# A Helical Minibinder Against a CGGC Domain

The surface covered by this binder belongs to a CGGC domain-containing protein from Bacillota. It is built from helices and loops, with arginines, lysines and glutamates set around a stretch of small, uncharged residues. A 72-residue minibinder was varied against it, each step applying script-chosen substitutions to the best design so far. All structures were computer models, and every effect on binding was predicted from them rather than measured.

Target sequence: MKKIAVLRCLRVSASCTGSGCLRAMNEKTGAFERYGDETLQAVAFFTCNGCKENKLPNQEGINKKIERIKKINPDALHLSNCTMPKDEGGSRVICPVIKKLEDEFTAAGITVVRGTH

Starting binder: GMREYYAQFSRRELREYIRAQEDFQDDVRSDIRSVRRKNAGKLSPFARYELAMLYDELADSQEVIRVARSLL

Folding the sequences together gives this model.
């Protein structure tokens, strides 16, 4: 059994229910193909606190979320597609705020996977 | 409401929100196509639920974009 957490971008939260990410996890499609026949357990689904350029708007809140995810110690944290906006060529480029979170979770020993569905 | 929420953002931040919603719509449309392909014969009750939810998400996203653009 693999414990999986998913992080999404605040900018989609008014319309996104997480269903696409959870469906991909349940069906093991997209980035979840890597798990083969393993049973997956969703242990967290959380939203970035938002951003201004070069700053996290609610640093205390994001720090608390980081510490909770570290305590959960998932086998992998998947960055939802929405954390990597498309450039003009259609390639996904990670949001700078999310990149800092990726680095922090990696430094804590958590496997970070870019992508969901 | 929604207009009050988005009115707090700069023009550049509003454009970033619009871009994120547009990218999200691409994912939703891809998911709709995937559900339809996997159910090309007869839609199960769960597949009908999934499509309804995906279309609702698309409509919600379109409304966010309309509101955000009205503030530019």
């Amino acid at each position: 059994m693999k414990k999986i957490a998913v992080l999404r971008c605040l900018r989609v939260s008014a319309s996104c229910t997480g269903s696409g990410c959870l469906r991909a996890m349940n069906e093991k499609t997209g980035a979840f193909e890597r798990y083969g026949d393993e049973t997956l357990q969703a242990v967290a689904f959380f939203t970035c606190n938002g951003c201004k350029e070069n700053k996290l708007p609610n640093q205390e809140g994001i720090n608390k979320k980081i510490e909770r995810i570290k305590k959960i110690n998932p086998d992998a944290l998947h960055l939802s597609n929405c954390t990597m906006p498309k450039d003009e060529g259609g390639s996904r480029v990670i949001c700078p705020v999310i990149k800092k979170l990726e680095d922090e979770f990696t430094a804590a020993g958590i496997t970070v996977v870019r992508g969901t569905h | 409401g929604m207009r009050e929420y988005y009115a707090q953002f700069s023009r550049r931040e509003l454009r970033e929100y619009i871009r994120a919603q547009e990218d999200f719509q691409d994912d939703v449309r891809s998911d709709i196509r995937s559900v339809r392909r996997k159910n090309a014969g007869k839609l199960s009750p769960f597949a009908r639920y999934e499509l309804a939810m995906l279309y609702d998400e698309l409509a919600d996203s379109q409304e966010v974009i309309r509101v955000a653009r009205s503030l530019l």

## Step 1: Phe9Leu

Phe9Leu, in the loop between the binder's first two helices, was predicted to leave binding about the same. Phenylalanine had only grazed target Lys52, and leucine found no lasting partner, so little seemed to be at stake. Phe9 stayed.

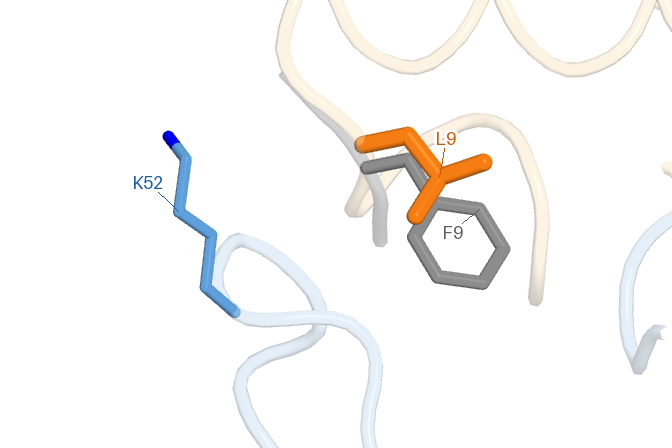
Phe9Leu near target Lys52, with the old side chain in gray, the new one in orange and the target in blue. Here and below, any dashes link polar atoms that lie close in one sampled model; the text counts only contacts that most of the models share.

## Step 2: Glu16Gln

Glu16Gln, in helix 2, was expected to enhance affinity. Glutamate had formed a salt bridge with target Arg11 but lay close to the negative charge of target Glu53. Glutamine still rested against Arg11 and hydrogen-bonded to it. Relief from repulsion probably outweighed the lost bridge, although contacts also shifted elsewhere, including the loss of a hydrogen bond from binder Glu57 to target Ser19. Gln16 was carried forward.

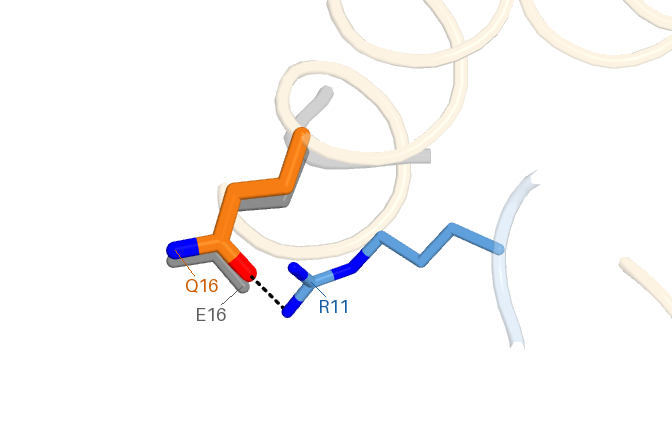
Glu16Gln beside target Arg11.

## Step 3: Glu13Gln + Gln16Glu + Arg19Glu + Val64Gly

Glu13Gln + Gln16Glu + Arg19Glu + Val64Gly was predicted to diminish binding greatly. In helix 2, Glu13 had paired with target Lys52, Gln16 had bonded to target Arg11, and Arg19 had brushed target Lys86. Val64, in helix 3, had just reached target Ala14. The variant could not be placed reliably and was dropped. Undoing the previous gain and putting flexible glycine in a helix may both have hurt, but their shares could not be separated.

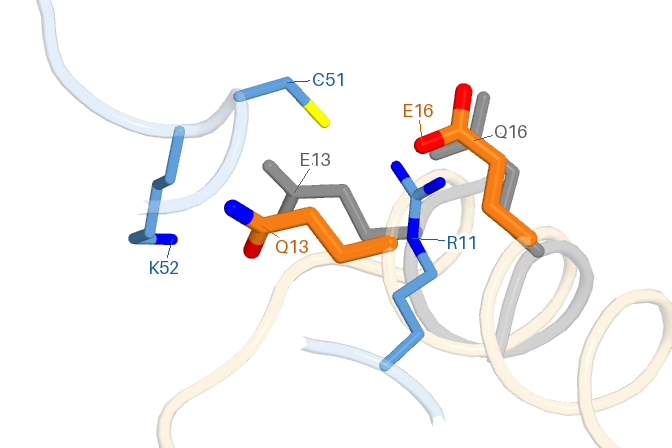
Glu13Gln + Gln16Glu overlaid on the earlier pose, with target Arg11, Cys51 and Lys52.

## Step 4: Glu50Phe

With Glu50Phe in helix 3, the design was predicted to bind much more weakly. The substitution removed a salt bridge to target Arg23, and no dependable binding arrangement emerged. In this setting, an aromatic ring apparently could not replace the charge pair. The variant was set aside.

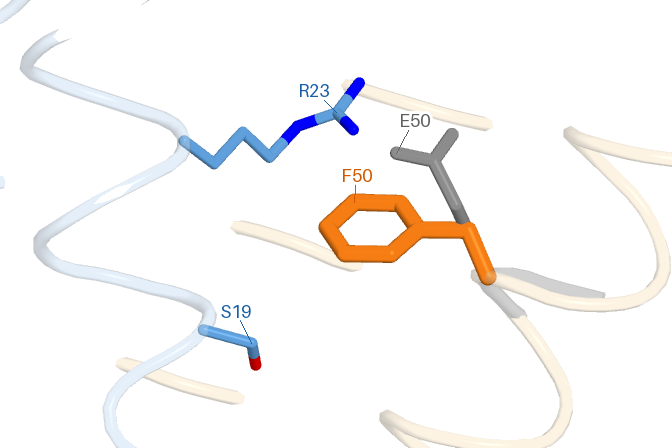
Glu50Phe overlaid on the earlier pose, with target Ser19 and Arg23.

## Step 5: Asp27Glu

Asp27Glu, in helix 2, was computed to be unfavorable. Aspartate had hydrogen-bonded to target Asn81, formed a salt bridge with target Arg92 and leaned on target His117. Glutamate kept the latter two contacts but hydrogen-bonded to His117 instead of Asn81, while binder Asp26 lost its bridge to target Lys86. The extra methylene seemed to upset a closely fitted polar network, and Asp27 remained.

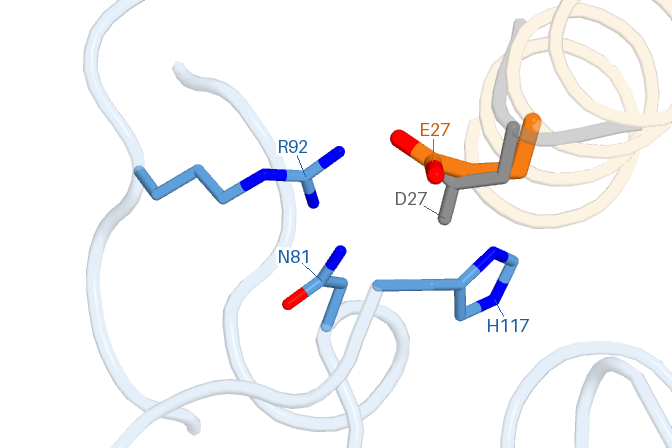
Asp27Glu among target Asn81, Arg92 and His117.

## Step 6: Leu54His

Leu54His, in helix 3, was predicted to boost binding. Leucine had made no persistent contact, whereas histidine lay against target Arg23 and hydrogen-bonded to it, as its flat, polar ring is well suited to do. Binder Met53 also settled against target Thr17, and binder Glu13 against target Lys52 and Glu53. Engaging an idle position plausibly explained the gain, and His54 was kept.

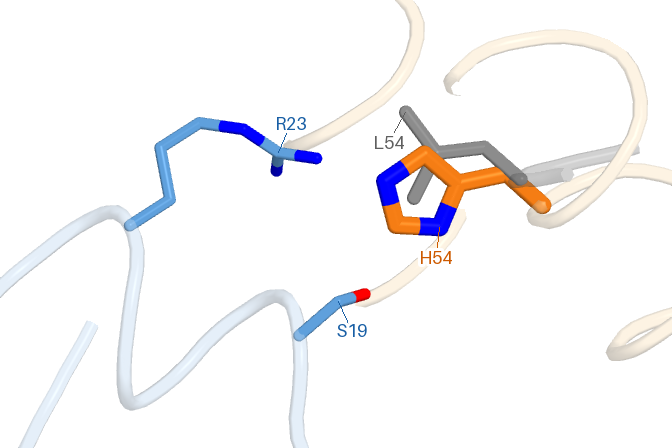
Leu54His with target Ser19 and Arg23.

## Step 7: Glu13Lys

The charge reversal Glu13Lys, early in helix 2, was expected to reduce affinity. Glutamate had touched target Lys52 and Glu53 and, despite their like charges, hydrogen-bonded to the Glu53 backbone. Lysine preserved only the packing against Glu53. The lost contacts apparently mattered more than the repulsion removed, so Glu13 was retained.

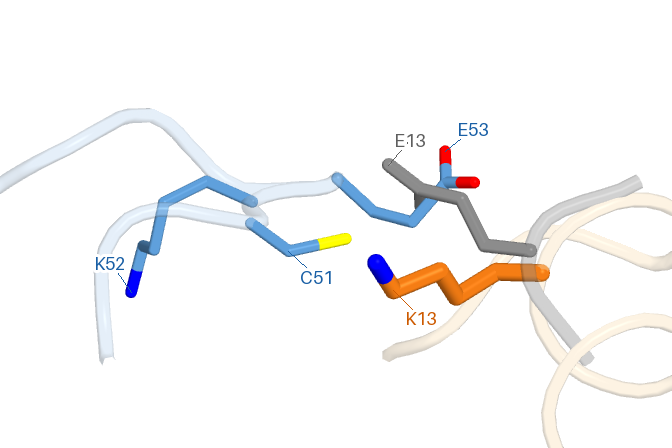
Glu13Lys near target Cys51, Lys52 and Glu53.

## Step 8: Ser34Asp

Ser34Asp, later in helix 2, was computed to be neutral. Neither side chain engaged the target consistently, which fitted the lack of an effect. The best design so far kept its serine.

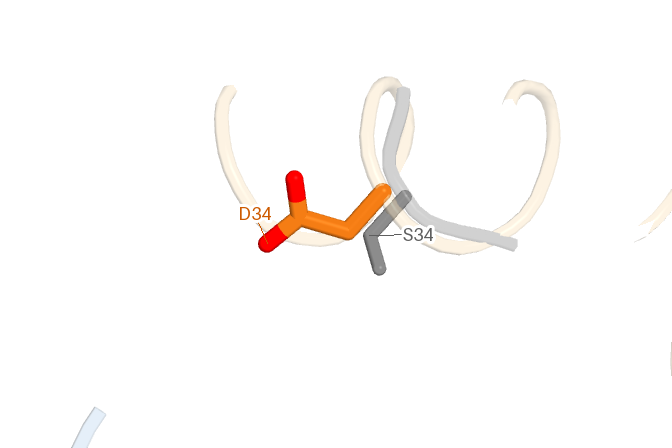
Ser34Asp, with no target residue close enough to draw.

## Step 9: Asp23Arg

Asp23Arg, midway along helix 2, was predicted to diminish binding sharply. Aspartate had nestled against target Lys86 and hydrogen-bonded to its backbone. The variant had no trustworthy placement and was rejected. A long, positive side chain was probably a poor match for a target loop bearing Lys86 and Arg92.

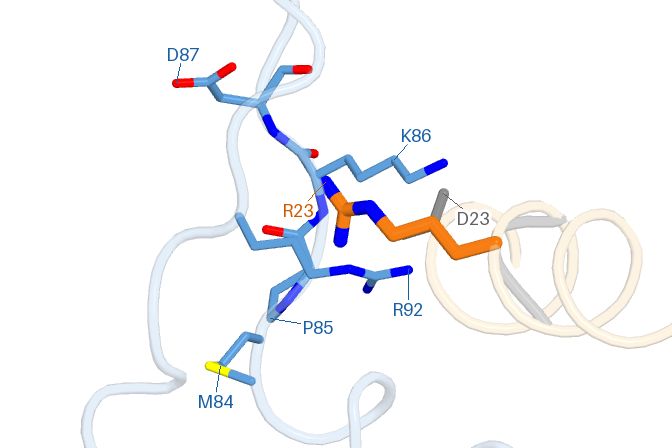
Asp23Arg overlaid on the earlier pose, with target Met84, Pro85, Lys86, Asp87 and Arg92.

## Step 10: Asp23Leu

At the same binder position, Asp23Leu was computed to be strongly unfavorable. Leucine branches much as aspartate does, but its side chain cannot hydrogen-bond to the backbone of target Lys86. That loss was a plausible cause, although the modelled complex was too uncertain to confirm it. Leucine was not adopted.

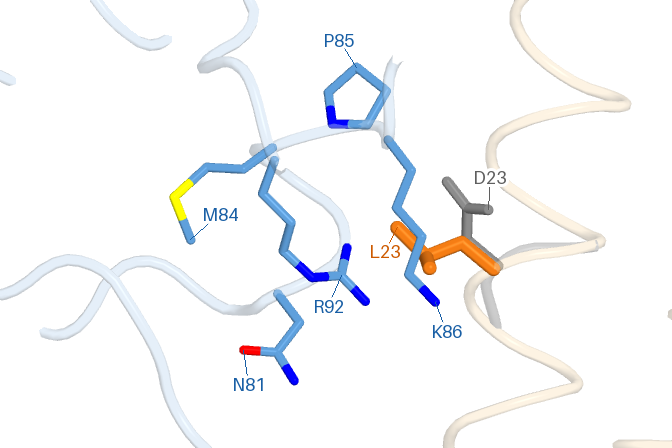
Asp23Leu overlaid on the earlier pose, with target Asn81, Met84, Pro85, Lys86 and Arg92.

## Step 11: Asp23Glu

The Asp23Glu variant was predicted to bind far more weakly. Glutamate kept the contacts with target Lys86, reached target Pro85 and added a salt bridge to target Arg92. However, binder Asp26 lost its bridge to Lys86, and binder Lys38 no longer rested on target Glu27. These exchanges did not readily explain so large a penalty, but charge alone was evidently insufficient. Aspartate stayed.

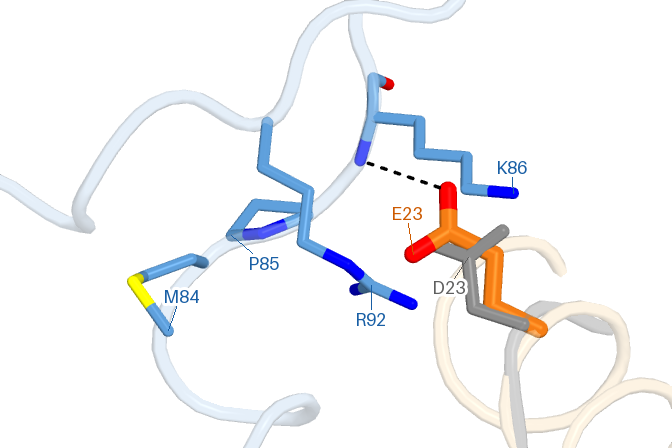
Asp23Glu with target Met84, Pro85, Lys86 and Arg92.

## Step 12: Asp23Trp

Asp23Trp was expected to reduce affinity severely. With a bulky indole replacing the carboxylate that had bonded to the target Lys86 backbone, no convincing complex was obtained, and the variant was discarded. Together, the replacements suggested that this site needed both the short reach and the hydrogen bonding of aspartate.

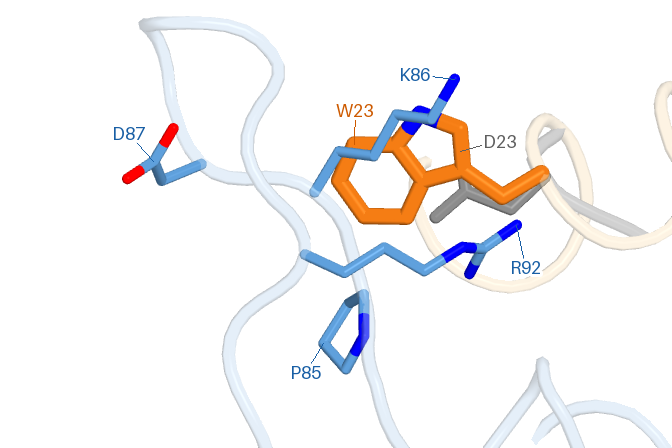
Asp23Trp with target Pro85, Lys86, Asp87 and Arg92.

## Step 13: Glu57Met

In helix 3, Glu57Met was computed to be highly unfavorable. Glutamate had lain against target Thr17, hydrogen-bonding to both its backbone and its side chain. Methionine offers similar length without the carboxylate oxygens, which may be why the variant found no well-defined position on the target. It was not kept.

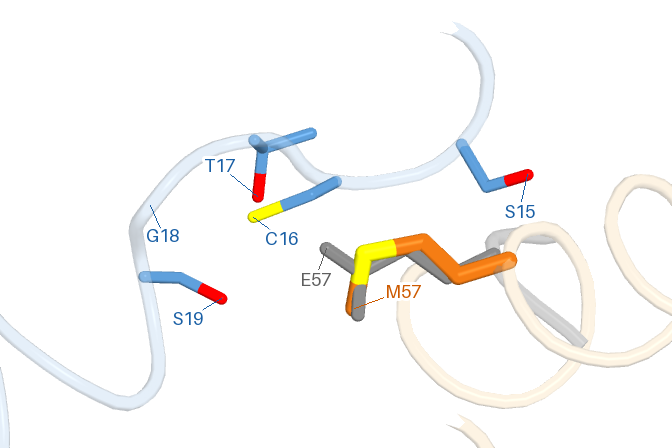
Glu57Met beside target Ser15, Cys16, Thr17, Gly18 and Ser19.

## Step 14: Glu57Ser

Glu57Ser was predicted to diminish binding by a wide margin. Serine bonded to the backbone of target Ser15 but gave up the hold on target Thr17. Binder His54 also lost target Arg23, while binder Lys38 stopped packing against target Glu27 and lay near that positive arginine. A short hydroxyl seemed unable to anchor helix 3 as the long carboxylate had, and Glu57 remained.

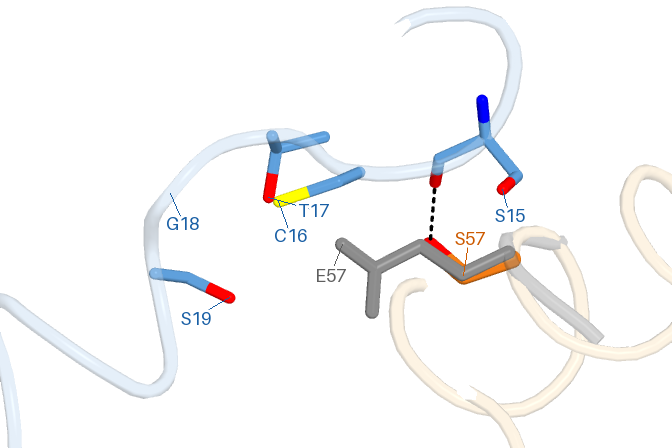
Glu57Ser beside target Ser15, Cys16, Thr17, Gly18 and Ser19.

## Step 15: Glu13Leu + Asp23Ser + Val35Ala + Ser61Lys

With Glu13Leu + Asp23Ser + Val35Ala + Ser61Lys, the design was predicted to bind much more weakly. Along helix 2, Glu13 had contacted target Lys52 and Glu53, Asp23 target Lys86, and Val35 target Arg23. Ser61, in helix 3, had skimmed target Ser15. The binder adopted a different pose in which none of the new residues held a contact. Losing Asp23 was a likely contributor, though its effect was not isolated here. The set was dropped.

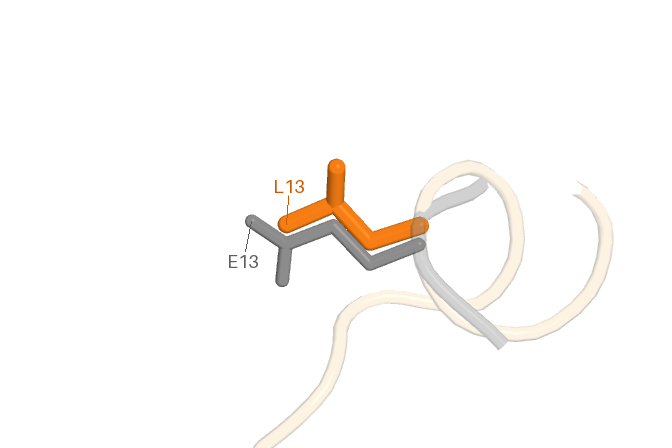
Glu13Leu with the old binder overlaid on the new pose and no target residue close enough to draw.

## Step 16: Phe46Tyr + Glu50Phe + Asp60Asn + Ala68Leu

Phe46Tyr + Glu50Phe + Asp60Asn + Ala68Leu, all in helix 3, was expected to enhance affinity. Where Phe46 had lacked a stable partner, tyrosine met target Glu27 and hydrogen-bonded to it. Phe50 traded the salt bridge with target Arg23 for packing against that residue and target Ser19. Asn60 exchanged contact with target Ser15 for a hydrogen bond to the target Ala14 backbone, while position 68 stayed unengaged.

Elsewhere, binder Asp31 gained a salt bridge and a backbone hydrogen bond to Arg23, although binder Glu13 and Lys38 lost some contacts. Glu50Phe alone had been strongly disfavored, but Arg23 now had polar partners in binder Asp31 and His54, which may have made the ring acceptable. No single substitution could be credited, and all four were carried forward.

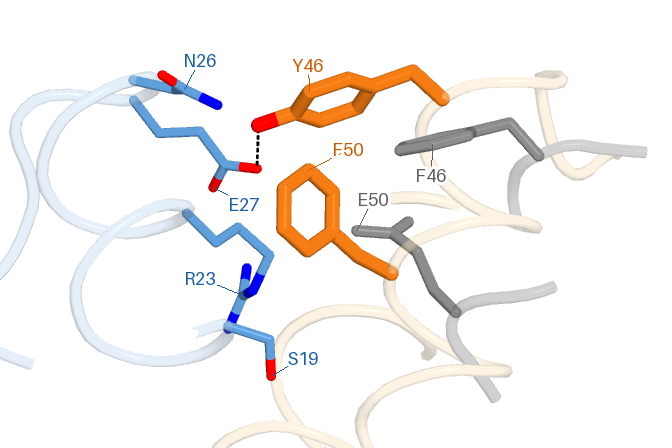
Glu50Phe + Phe46Tyr with target Ser19, Arg23, Asn26 and Glu27.

## Step 17: Tyr17Asn

Tyr17Asn, in helix 2, was computed to be very unfavorable. The tyrosine had lain against target Arg11, offering a broad surface that the small amide probably could not match. The variant's placement was uncertain, and Tyr17 was retained.

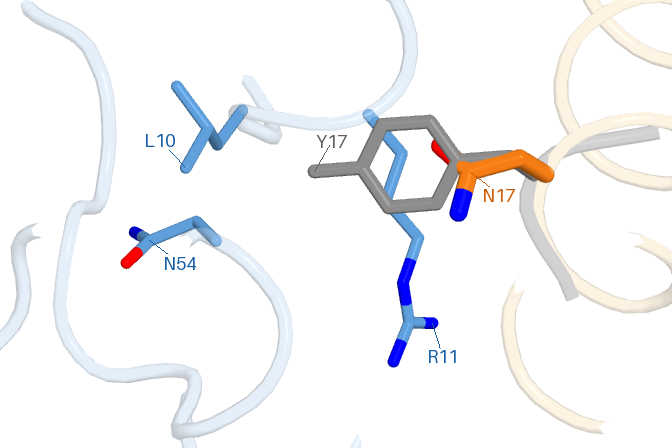
Tyr17Asn overlaid on the earlier pose, with target Leu10, Arg11 and Asn54.

## The resulting design

The best design overall came from step 16 and carried Glu16Gln + Phe46Tyr + Glu50Phe + Leu54His + Asp60Asn + Ala68Leu. It was predicted to bind far more tightly than the starting design, through a confidently modelled interface.

Final binder: GMREYYAQFSRRELRQYIRAQEDFQDDVRSDIRSVRRKNAGKLSPYARYFLAMHYDELANSQEVIRVLRSLL

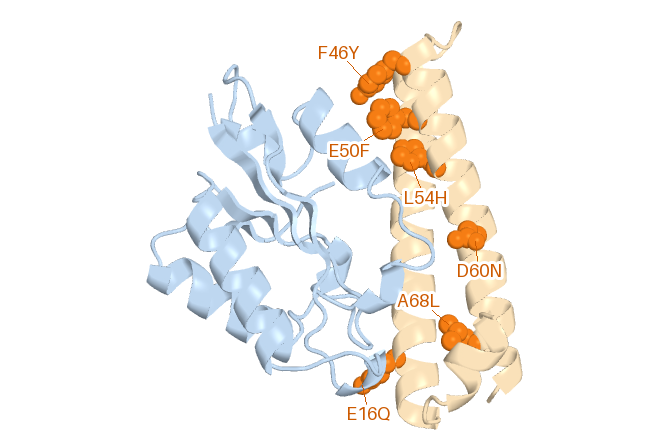
The final complex, with the target in pale blue, the binder in pale orange and side chains that differ from the start as orange spheres.

## What this target wants from a binder

The predictions favored carboxylates of the proper length at three binder positions: Asp23 at the backbone of target Lys86, Asp27 among target Asn81, Arg92 and His117, and Glu57 at target Thr17. Against target Arg11, they preferred neutral Gln16 and aromatic Tyr17. Binder Gln21 hydrogen-bonded to target Arg11 and Ser15, and binder Phe24 covered target Val12, Ser15 and Cys16, though neither was varied.

Around target Ser19, Arg23 and Glu27, the models favored rings accompanied by polar contacts. Binder His54 helped on its own, whereas Tyr46 and Phe50 were favored only within a group that also placed Asn60 at target Ala14.

The predictions argued against lengthening either anchoring aspartate, removing the carboxylate at binder position 23 or 57, shrinking Tyr17 to asparagine, or reversing the charge of Glu13. They also discouraged an acid at position 16 and, more tentatively, taking a salt bridge from target Arg23 without supplying another polar partner.